# Side-chain changes in an antibody against a PRD domain

A protein surface that mixes charged, polar and hydrophobic groups poses a chemical problem: a binder must cover it closely while compensating for the water it strips from polar atoms. Here that surface was formed by helices and loops of a PRD domain-containing protein from Solobacterium moorei, and the binder was an antibody Fv.

Target sequence, possibly one domain of the protein: MISFSEILKNLNLEYSNELATKFLCHSVNMIERVIKNDTFKYQKVRKFIEENNHLYRIIENSVSNVNEVFGITVPKDELAYIAEIFLL

Starting design: VH: QVQLVQSGAEVKKPGASVKVSCKASGYTFTDYRIHWVRQAPGQGLEWMGYISLFNGNTKYNEKFKGKATMTSDTSASTAYMELSSLRSDDTAVYYCARDTLPGEGLGYWGQGTTVTVSS VL: DIVMTQSPSTLSASVGDRVTITCKASQSVRDYLAWYQQKPGKAPKLLISDADYLQSGVPSRFSGSGSGTEFTLTISSLQPDDFATYFCQQLWNPPYTFGQGTKLEIK

Folding the sequences together gives this model.
Amino acid sequence: MISFSEILKNLNLEYSNELATKFLCHSVNMIERVIKNDTFKYQKVRKFIEENNHLYRIIENSVSNVNEVFGITVPKDELAYIAEIFLL
Amino acid sequence: QVQLVQSGAEVKKPGASVKVSCKASGYTFTDYRIHWVRQAPGQGLEWMGYISLFNGNTKYNEKFKGKATMTSDTSASTAYMELSSLRSDDTAVYYCARDTLPGEGLGYWGQGTTVTVSS
Amino acid sequence: DIVMTQSPSTLSASVGDRVTITCKASQSVRDYLAWYQQKPGKAPKLLISDADYLQSGVPSRFSGSGSGTEFTLTISSLQPDDFATYFCQQLWNPPYTFGQGTKLEIK
Repeated sequence: MISFSEILKNLNLEYSNELATKFLCHSVNMIERVIKNDTFKYQKVRKFIEENNHLYRIIENSVSNVNEVFGITVPKDELAYIAEIFLL
Repeated sequence: QVQLVQSGAEVKKPGASVKVSCKASGYTFTDYRIHWVRQAPGQGLEWMGYISLFNGNTKYNEKFKGKATMTSDTSASTAYMELSSLRSDDTAVYYCARDTLPGEGLGYWGQGTTVTVSS
Repeated sequence: DIVMTQSPSTLSASVGDRVTITCKASQSVRDYLAWYQQKPGKAPKLLISDADYLQSGVPSRFSGSGSGTEFTLTISSLQPDDFATYFCQQLWNPPYTFGQGTKLEIK
């Protein structure tokens, strides 16, 4: 939840129960996938990152705590899926 | 057009310190990390660390903790690296670099700053 | 730390030759691998990201392949401009280590 608050602040978005629920559910499942080395692939992830660079970088920096807390590395594809939660 | 311009060459005595600057232009400075890479004469490349300009967070290669300090001045679009307690084996070219896209290689490089430590 | 080991350390070749440089990681870096070219007195130039993605402006005779722990950089037909030192770098987990370099020399 610390990462979620940081994302909202940096994207200048207001809190929403709907947004928080999507983020939490996705993040829990994503962490499990990373631990199991069974992560999702994002089609054309490089294009997504190029077109959504600012959002992606905010997500990447905000999720960095997860890496340290859980001793994992979250791949680009999974960060792209998290970033999609915040697209209009 | 992305450009990284570093401060000029430095000659120092052992025990001194040096602060290298890296001025960025042509992009939103706070959206990217600045990496520092060193190359001793005739040697390969060593990753020293990065500073995330988004939030000021740093990641150091353990080898350079206590030797290097990375900082930034967002209002000047400038990253800094300070080397302390210089020794002759700190003689190297020091580069700043930016990734092309997050998670990709370092596509944009400064011209390098030569630091020479001699008695 | 993930150790990146390049081979060979020095490679002698002639214009027109096909050359292959390898890079081995001490643990999987998936496809988070970049290749650089460096000429004396110059900053490194990024050639390839994500193991096989050719950067804009880099000649198509350069290609990359591999995943996990073994990677190759291939130059299909050497040109005079290609004599330089080549480095790989893993971008999976900090510290983002480089290989020791491969010097490509004219035979």

Numbering runs sequentially along each chain rather than following an antibody scheme. All structures and outcomes came from computational prediction, and none was measured in an assay. Each trial was compared with the working design, the best variant up to that point.

## Trial 1: light-chain R30D

Light-chain R30D was predicted to be harmless. Arg30 had hydrogen-bonded to target Asn37 and Thr39, whereas aspartate only grazed target Lys41. Those bonds apparently contributed little, but without a gain the change was not kept.

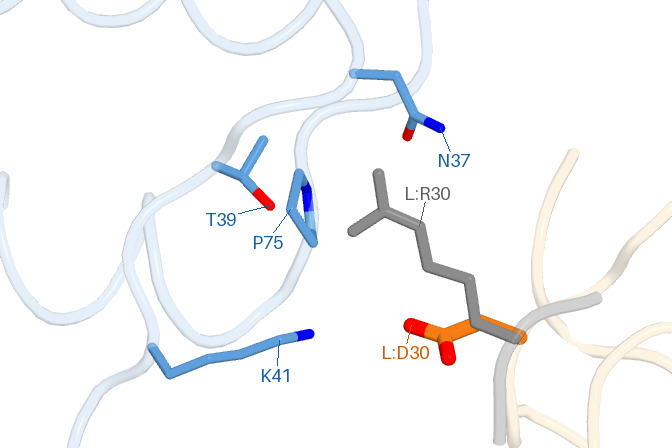
Light-chain R30D (old side chain gray, new orange) with target Asn37, Thr39, Lys41 and Pro75 (blue). The close-ups each come from a single predicted structure, whose polar contacts are dashed; the discussion ignores those that don't recur across predictions.

## Trial 2: heavy-chain D31K, light-chain N93Y

Heavy-chain D31K with light-chain N93Y scored level with the working design. Lysine kept packing against target His54 but lost hydrogen bonds to it and to Arg57. Tyrosine traded a hydrogen bond to target Thr73 for contact with Gly71 and Ile72, while light-chain Trp92 gained a backbone hydrogen bond to Thr73. These exchanges may have cancelled out, and neither change was kept.

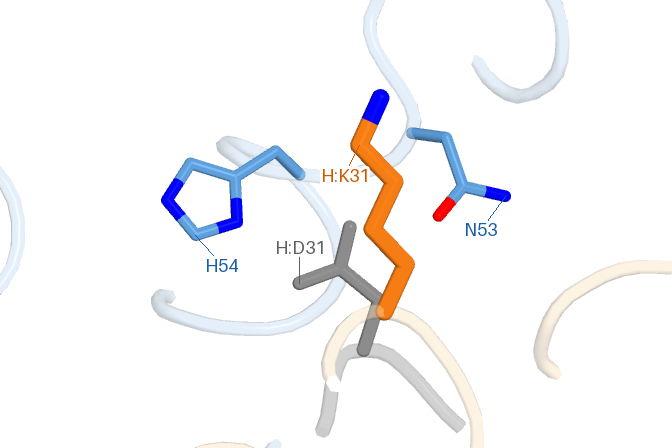
Heavy-chain D31K with target Asn53 and His54.

## Trial 3: heavy-chain Y32R

Heavy-chain Y32R caused a large predicted loss. Tyrosine had packed against target Asn53 and hydrogen-bonded to it. The variant could not be placed reliably, so the cause is uncertain, though a flexible cation may substitute poorly for a ring.

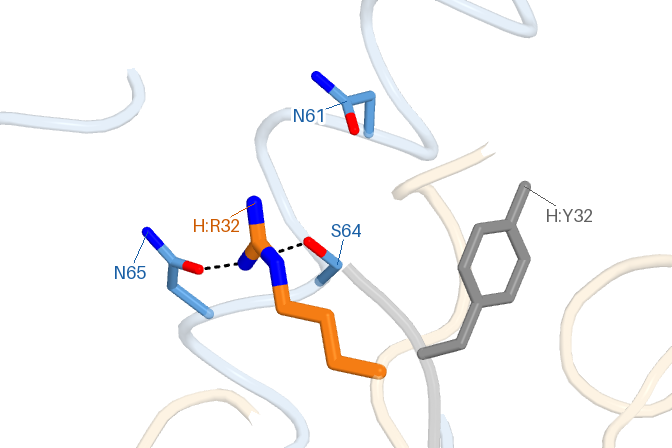
Heavy-chain Y32R, the old binder overlaid on the new pose, with target Asn61, Ser64 and Asn65.

## Trial 4: heavy-chain E104Y, light-chain Y53R

With heavy-chain E104Y and light-chain Y53R, the modelled interaction got stronger. Tyr104 replaced a salt bridge to target Arg46 with packing against Arg46 and Lys76, and heavy-chain Gly103 gained a backbone hydrogen bond to that lysine. Arg53 lay against Arg46 as tyrosine had, despite their like charges. Both changes were carried forward, their separate contributions unresolved.

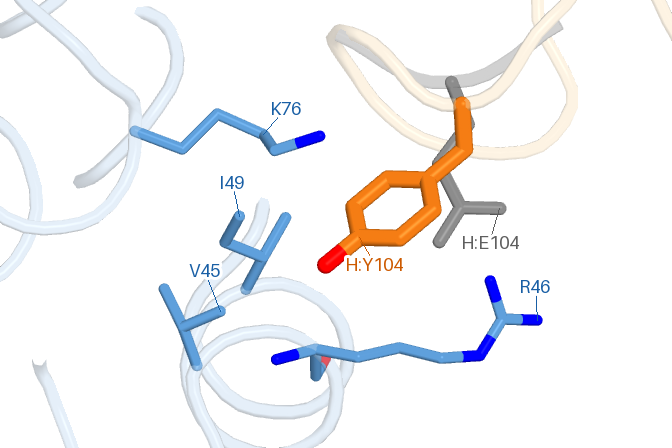
Heavy-chain E104Y with target Val45, Arg46, Ile49 and Lys76.

## Trial 5: heavy-chain P102A and Y104W

Heavy-chain P102A with Y104W came out far behind in the prediction. Pro102 had rested against target Ile49, Tyr56 and Arg57, and Tyr104 against Arg46 and Lys76. No dependable structure emerged to distinguish a loosened loop from an oversized ring.

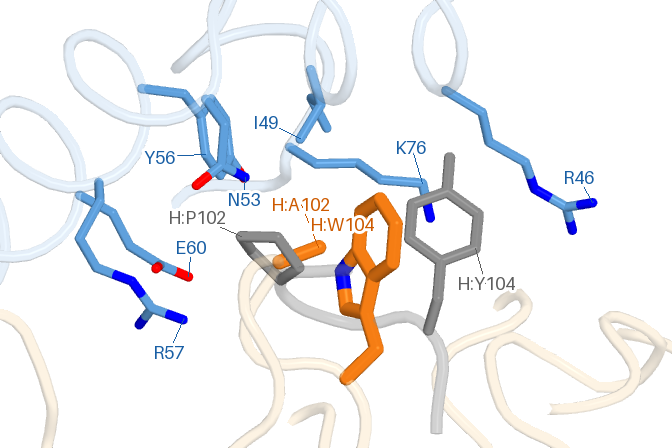
Heavy-chain P102A and Y104W with target Arg46, Ile49, Asn53, Tyr56, Arg57, Glu60 and Lys76.

## Trial 6: light-chain D50T

Light-chain D50T made no appreciable predicted difference and was not kept. Threonine gave up the salt bridge to target Lys76, but light-chain Asp31 formed one instead, probably compensating.

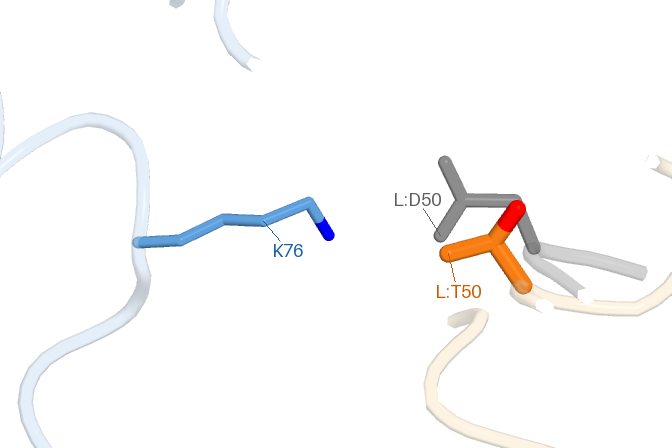
Light-chain D50T with target Lys76.

## Trial 7: heavy-chain S52T and Y104E

Heavy-chain S52T with Y104E gave a predicted gain, and both entered the working design. Threonine packed against target Asn61, where serine had made a hydrogen bond. The restored glutamate recovered its salt bridge to target Arg46 and also packed against it, though tyrosine's contact with Lys76 disappeared. Either the added methyl group or the ion pair could have helped.

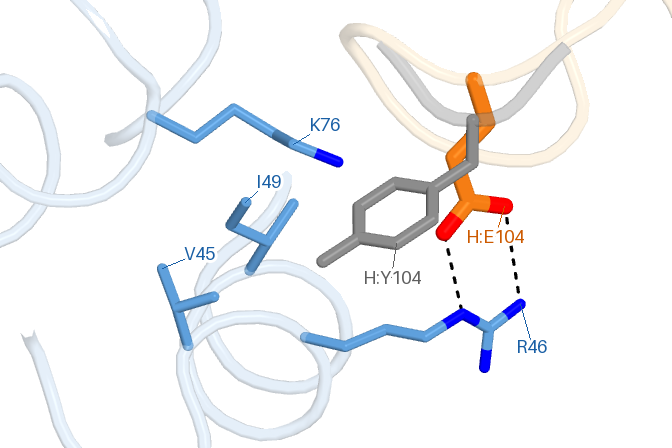
Heavy-chain Y104E with target Val45, Arg46, Ile49 and Lys76.

## Trial 8: heavy-chain R33L

Heavy-chain R33L was predicted to be helpful and was kept. Arg33 had formed a salt bridge with target Glu60 but also pressed against the positive Arg57. Leucine only brushed Arg57, while heavy-chain Asn55 and Asn57 gained hydrogen bonds to target Asn61. Reduced repulsion and these new bonds plausibly outweighed the lost bridge, which shows why a charge must be judged against all its neighbors.

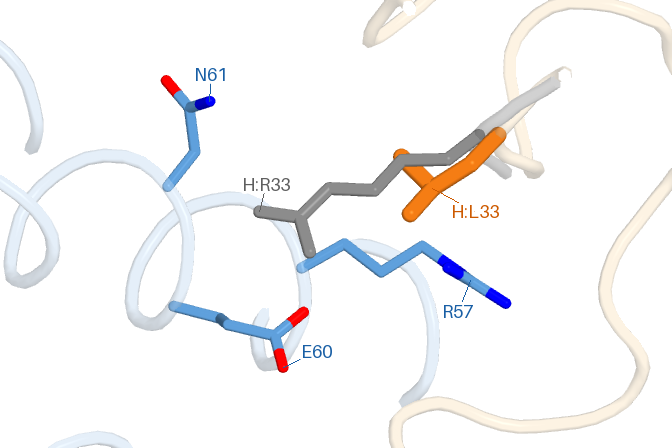
Heavy-chain R33L with target Arg57, Glu60 and Asn61.

## Trial 9: heavy-chain P102L, light-chain N93S

Heavy-chain P102L with light-chain N93S scored far below the working design. Leucine touched target Arg46 and Ile49, abandoning proline's contacts with Tyr56 and Arg57. The shorter serine lost the hydrogen bond to target Thr73. Either loss could have mattered.

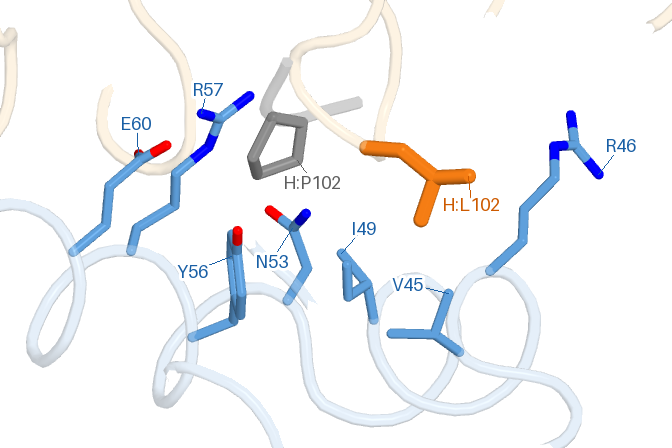
Heavy-chain P102L with target Val45, Arg46, Ile49, Asn53, Tyr56, Arg57 and Glu60.

## Trial 10: heavy-chain D99F, light-chain N93R

Heavy-chain D99F with light-chain N93R was predicted to be very harmful. Phenylalanine lost the salt bridge to target Arg57 and found no stable partner, whereas Arg93 preserved the hydrogen bond to target Thr73. The missing bridge is the likelier cause, although it was not tested separately.

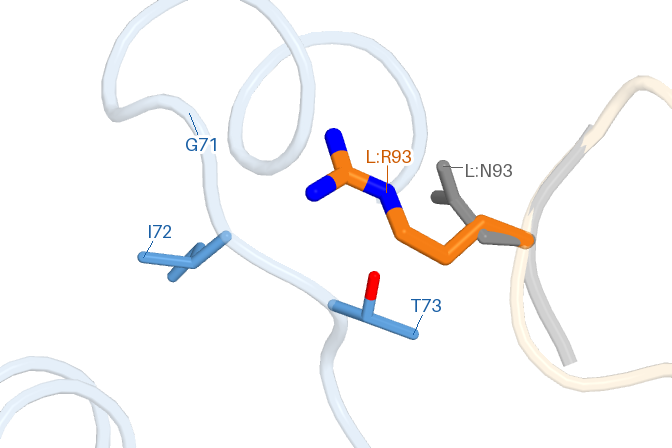
Light-chain N93R with target Gly71, Ile72 and Thr73.

## Trial 11: heavy-chain N55D and P102L

Combining heavy-chain N55D and P102L brought a large predicted loss. Asn55 had hydrogen-bonded to target Asn61, and Pro102 had covered target Ile49, Tyr56 and Arg57. The new complex was too uncertain to show what replaced those contacts.

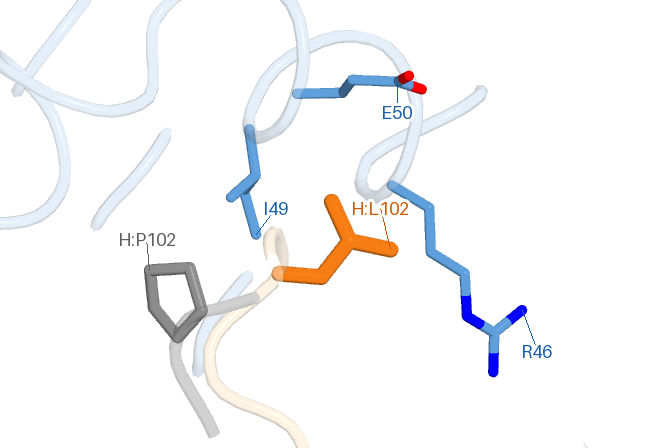
Heavy-chain P102L, the old binder overlaid on the new pose, with target Arg46, Ile49 and Glu50.

## Trial 12: heavy-chain E104D, light-chain R53N

After heavy-chain E104D and light-chain R53N, the modelled interaction got weaker. Asp104 kept the salt bridge to target Arg46, and light-chain Asp50 added another. However, both shortened side chains lost their packing against Arg46, as did heavy-chain Leu101. This arginine seemed to need covering as well as charge pairing.

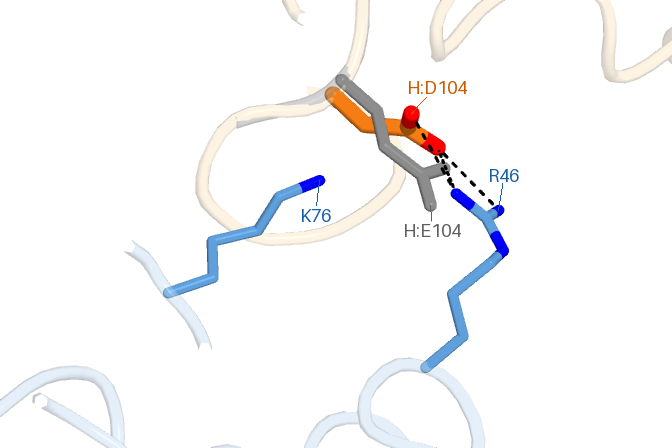
Heavy-chain E104D with target Arg46 and Lys76.

## Trial 13: heavy-chain P102A, light-chain R53K

Heavy-chain P102A with light-chain R53K came out behind in the prediction. Alanine still met target Tyr56 and Arg57 but no longer reached Ile49. Lysine, despite keeping the charge, lost the contact with target Arg46. Reduced packing at either position could explain the result.

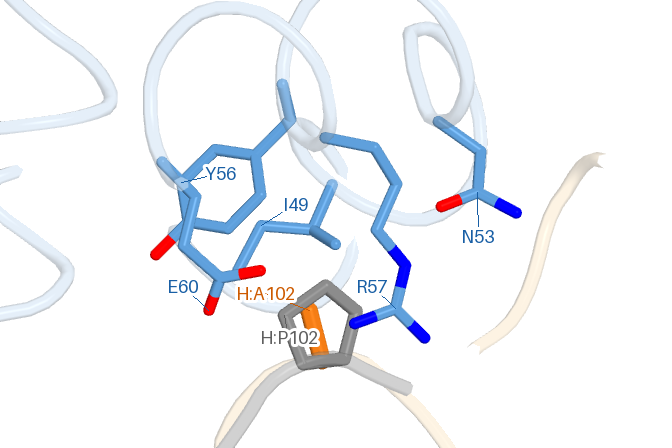
Heavy-chain P102A with target Ile49, Asn53, Tyr56, Arg57 and Glu60.

## Trial 14: light-chain R53Y

Light-chain R53Y, a return to the starting residue, scored below the working design. Tyrosine still packed against target Arg46, but heavy-chain Glu104 stopped doing so. This single change showed that arginine was preferred despite the like charges, perhaps because flat guanidinium groups can stack when a nearby carboxylate offsets their repulsion.

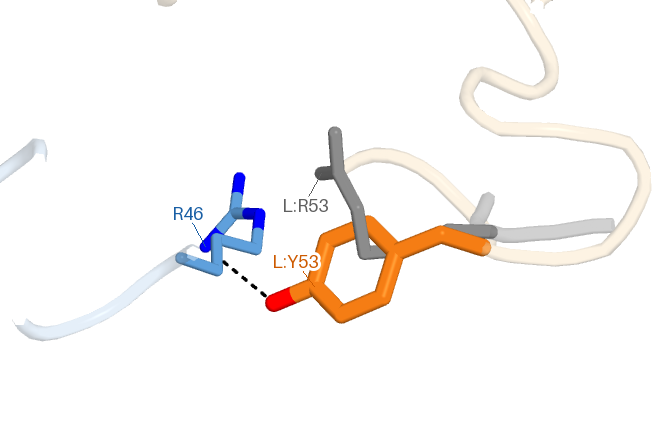
Light-chain R53Y with target Arg46.

## Trial 15: heavy-chain D31Y and P102L

Heavy-chain D31Y with P102L fell far behind in the prediction. Both original residues had engaged target Arg57, Asp31 through a backbone hydrogen bond and Pro102 through packing. The variant had no trustworthy placement, but a third large loss involving Leu102 suggested that leucine fitted poorly there.

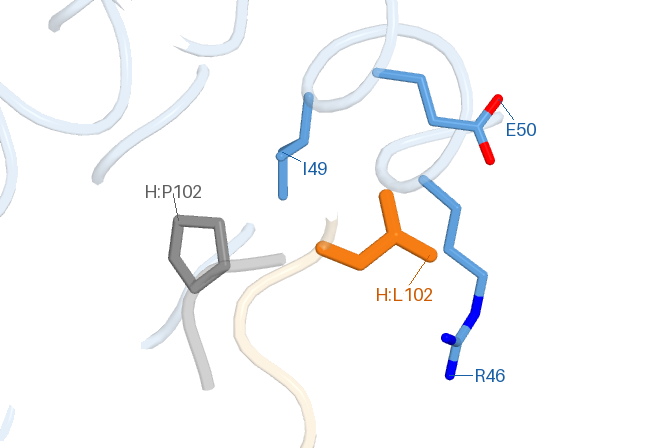
Heavy-chain P102L, the old binder overlaid on the new pose, with target Arg46, Ile49 and Glu50.

## Trial 16: heavy-chain Y32L and N55I

Heavy-chain Y32L with N55I was predicted to be harmful. Tyr32 had by then only skimmed target Arg57, and leucine made no lasting contact. Isoleucine, whose side chain cannot hydrogen-bond, merely packed against target Asn61, while heavy-chain Phe54 lost its contact there. A polar partner may suit Asn61 better, although Y32L could also have contributed.

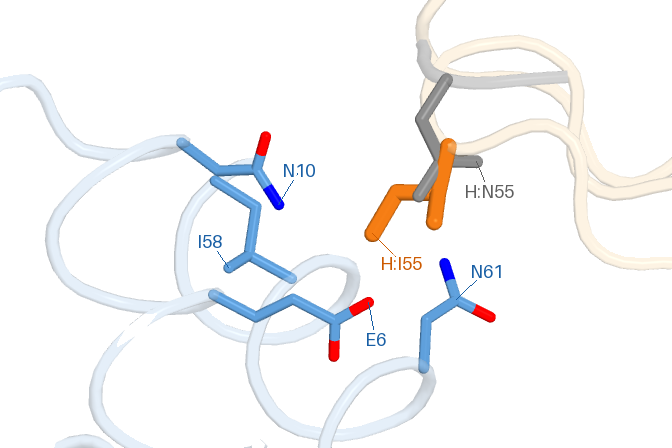
Heavy-chain N55I with target Glu6, Asn10, Ile58 and Asn61.

## Trial 17: heavy-chain L101T

Heavy-chain L101T made the modelled interaction much weaker. Leucine had lain against target Arg46 and Glu50, whereas threonine met Ile49 instead, and heavy-chain Glu104 also lost its packing against Arg46. Long charged side chains have nonpolar stems, which leucine probably covered better than the shorter, polar threonine could.

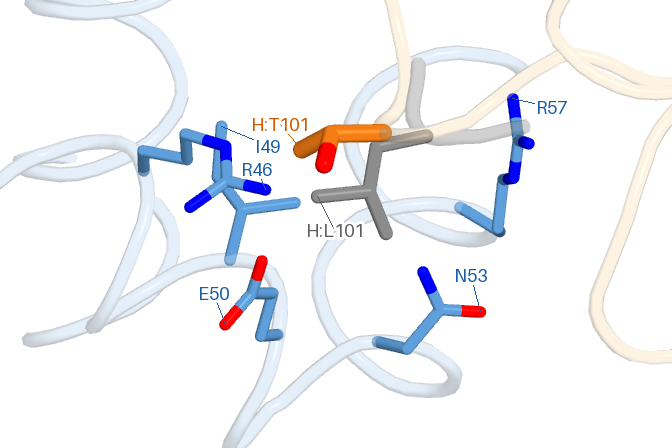
Heavy-chain L101T with target Arg46, Ile49, Glu50, Asn53 and Arg57.

## The resulting design

The best design was that of trial 8, carrying heavy-chain R33L and S52T and light-chain Y53R. It scored far above the start, and its interface was predicted with moderate confidence.

Final sequence: VH: QVQLVQSGAEVKKPGASVKVSCKASGYTFTDYLIHWVRQAPGQGLEWMGYITLFNGNTKYNEKFKGKATMTSDTSASTAYMELSSLRSDDTAVYYCARDTLPGEGLGYWGQGTTVTVSS VL: DIVMTQSPSTLSASVGDRVTITCKASQSVRDYLAWYQQKPGKAPKLLISDADRLQSGVPSRFSGSGSGTEFTLTISSLQPDDFATYFCQQLWNPPYTFGQGTKLEIK

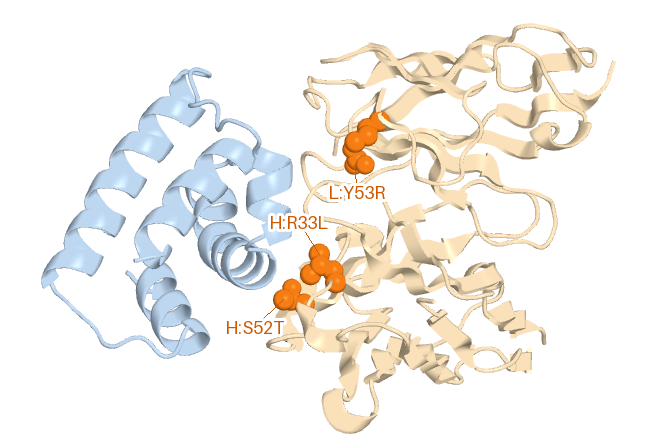
The final complex, target pale blue and binder pale orange, with side chains that differ from the start as orange spheres.

## What this target wants from a binder

The predictions favored a heavy-chain CDR3 loop that combined charge pairing with close packing. Asp99 and Glu104 supplied carboxylates for target Arg57 and Arg46, respectively. Hydrophobic Leu101 covered target Arg46 and Glu50, and compact Pro102 fitted against Ile49, Tyr56 and Arg57. Of these four positions, only Leu101 was tested alone, although every variant lacking Pro102 fell behind.

Around this core, the predictions favored heavy-chain tyrosine at 32, leucine over arginine at 33, and small polar side chains at 52, 55 and 57 to hydrogen-bond with target Asn61. In the light chain they favored arginine at 53 against target Arg46, while positions 30 and 50 tolerated the changes tried.

They argued against arginine at heavy-chain 32 or 33, leucine at 102, removing the acid at 99, and shortening the side chains that surrounded target Arg46.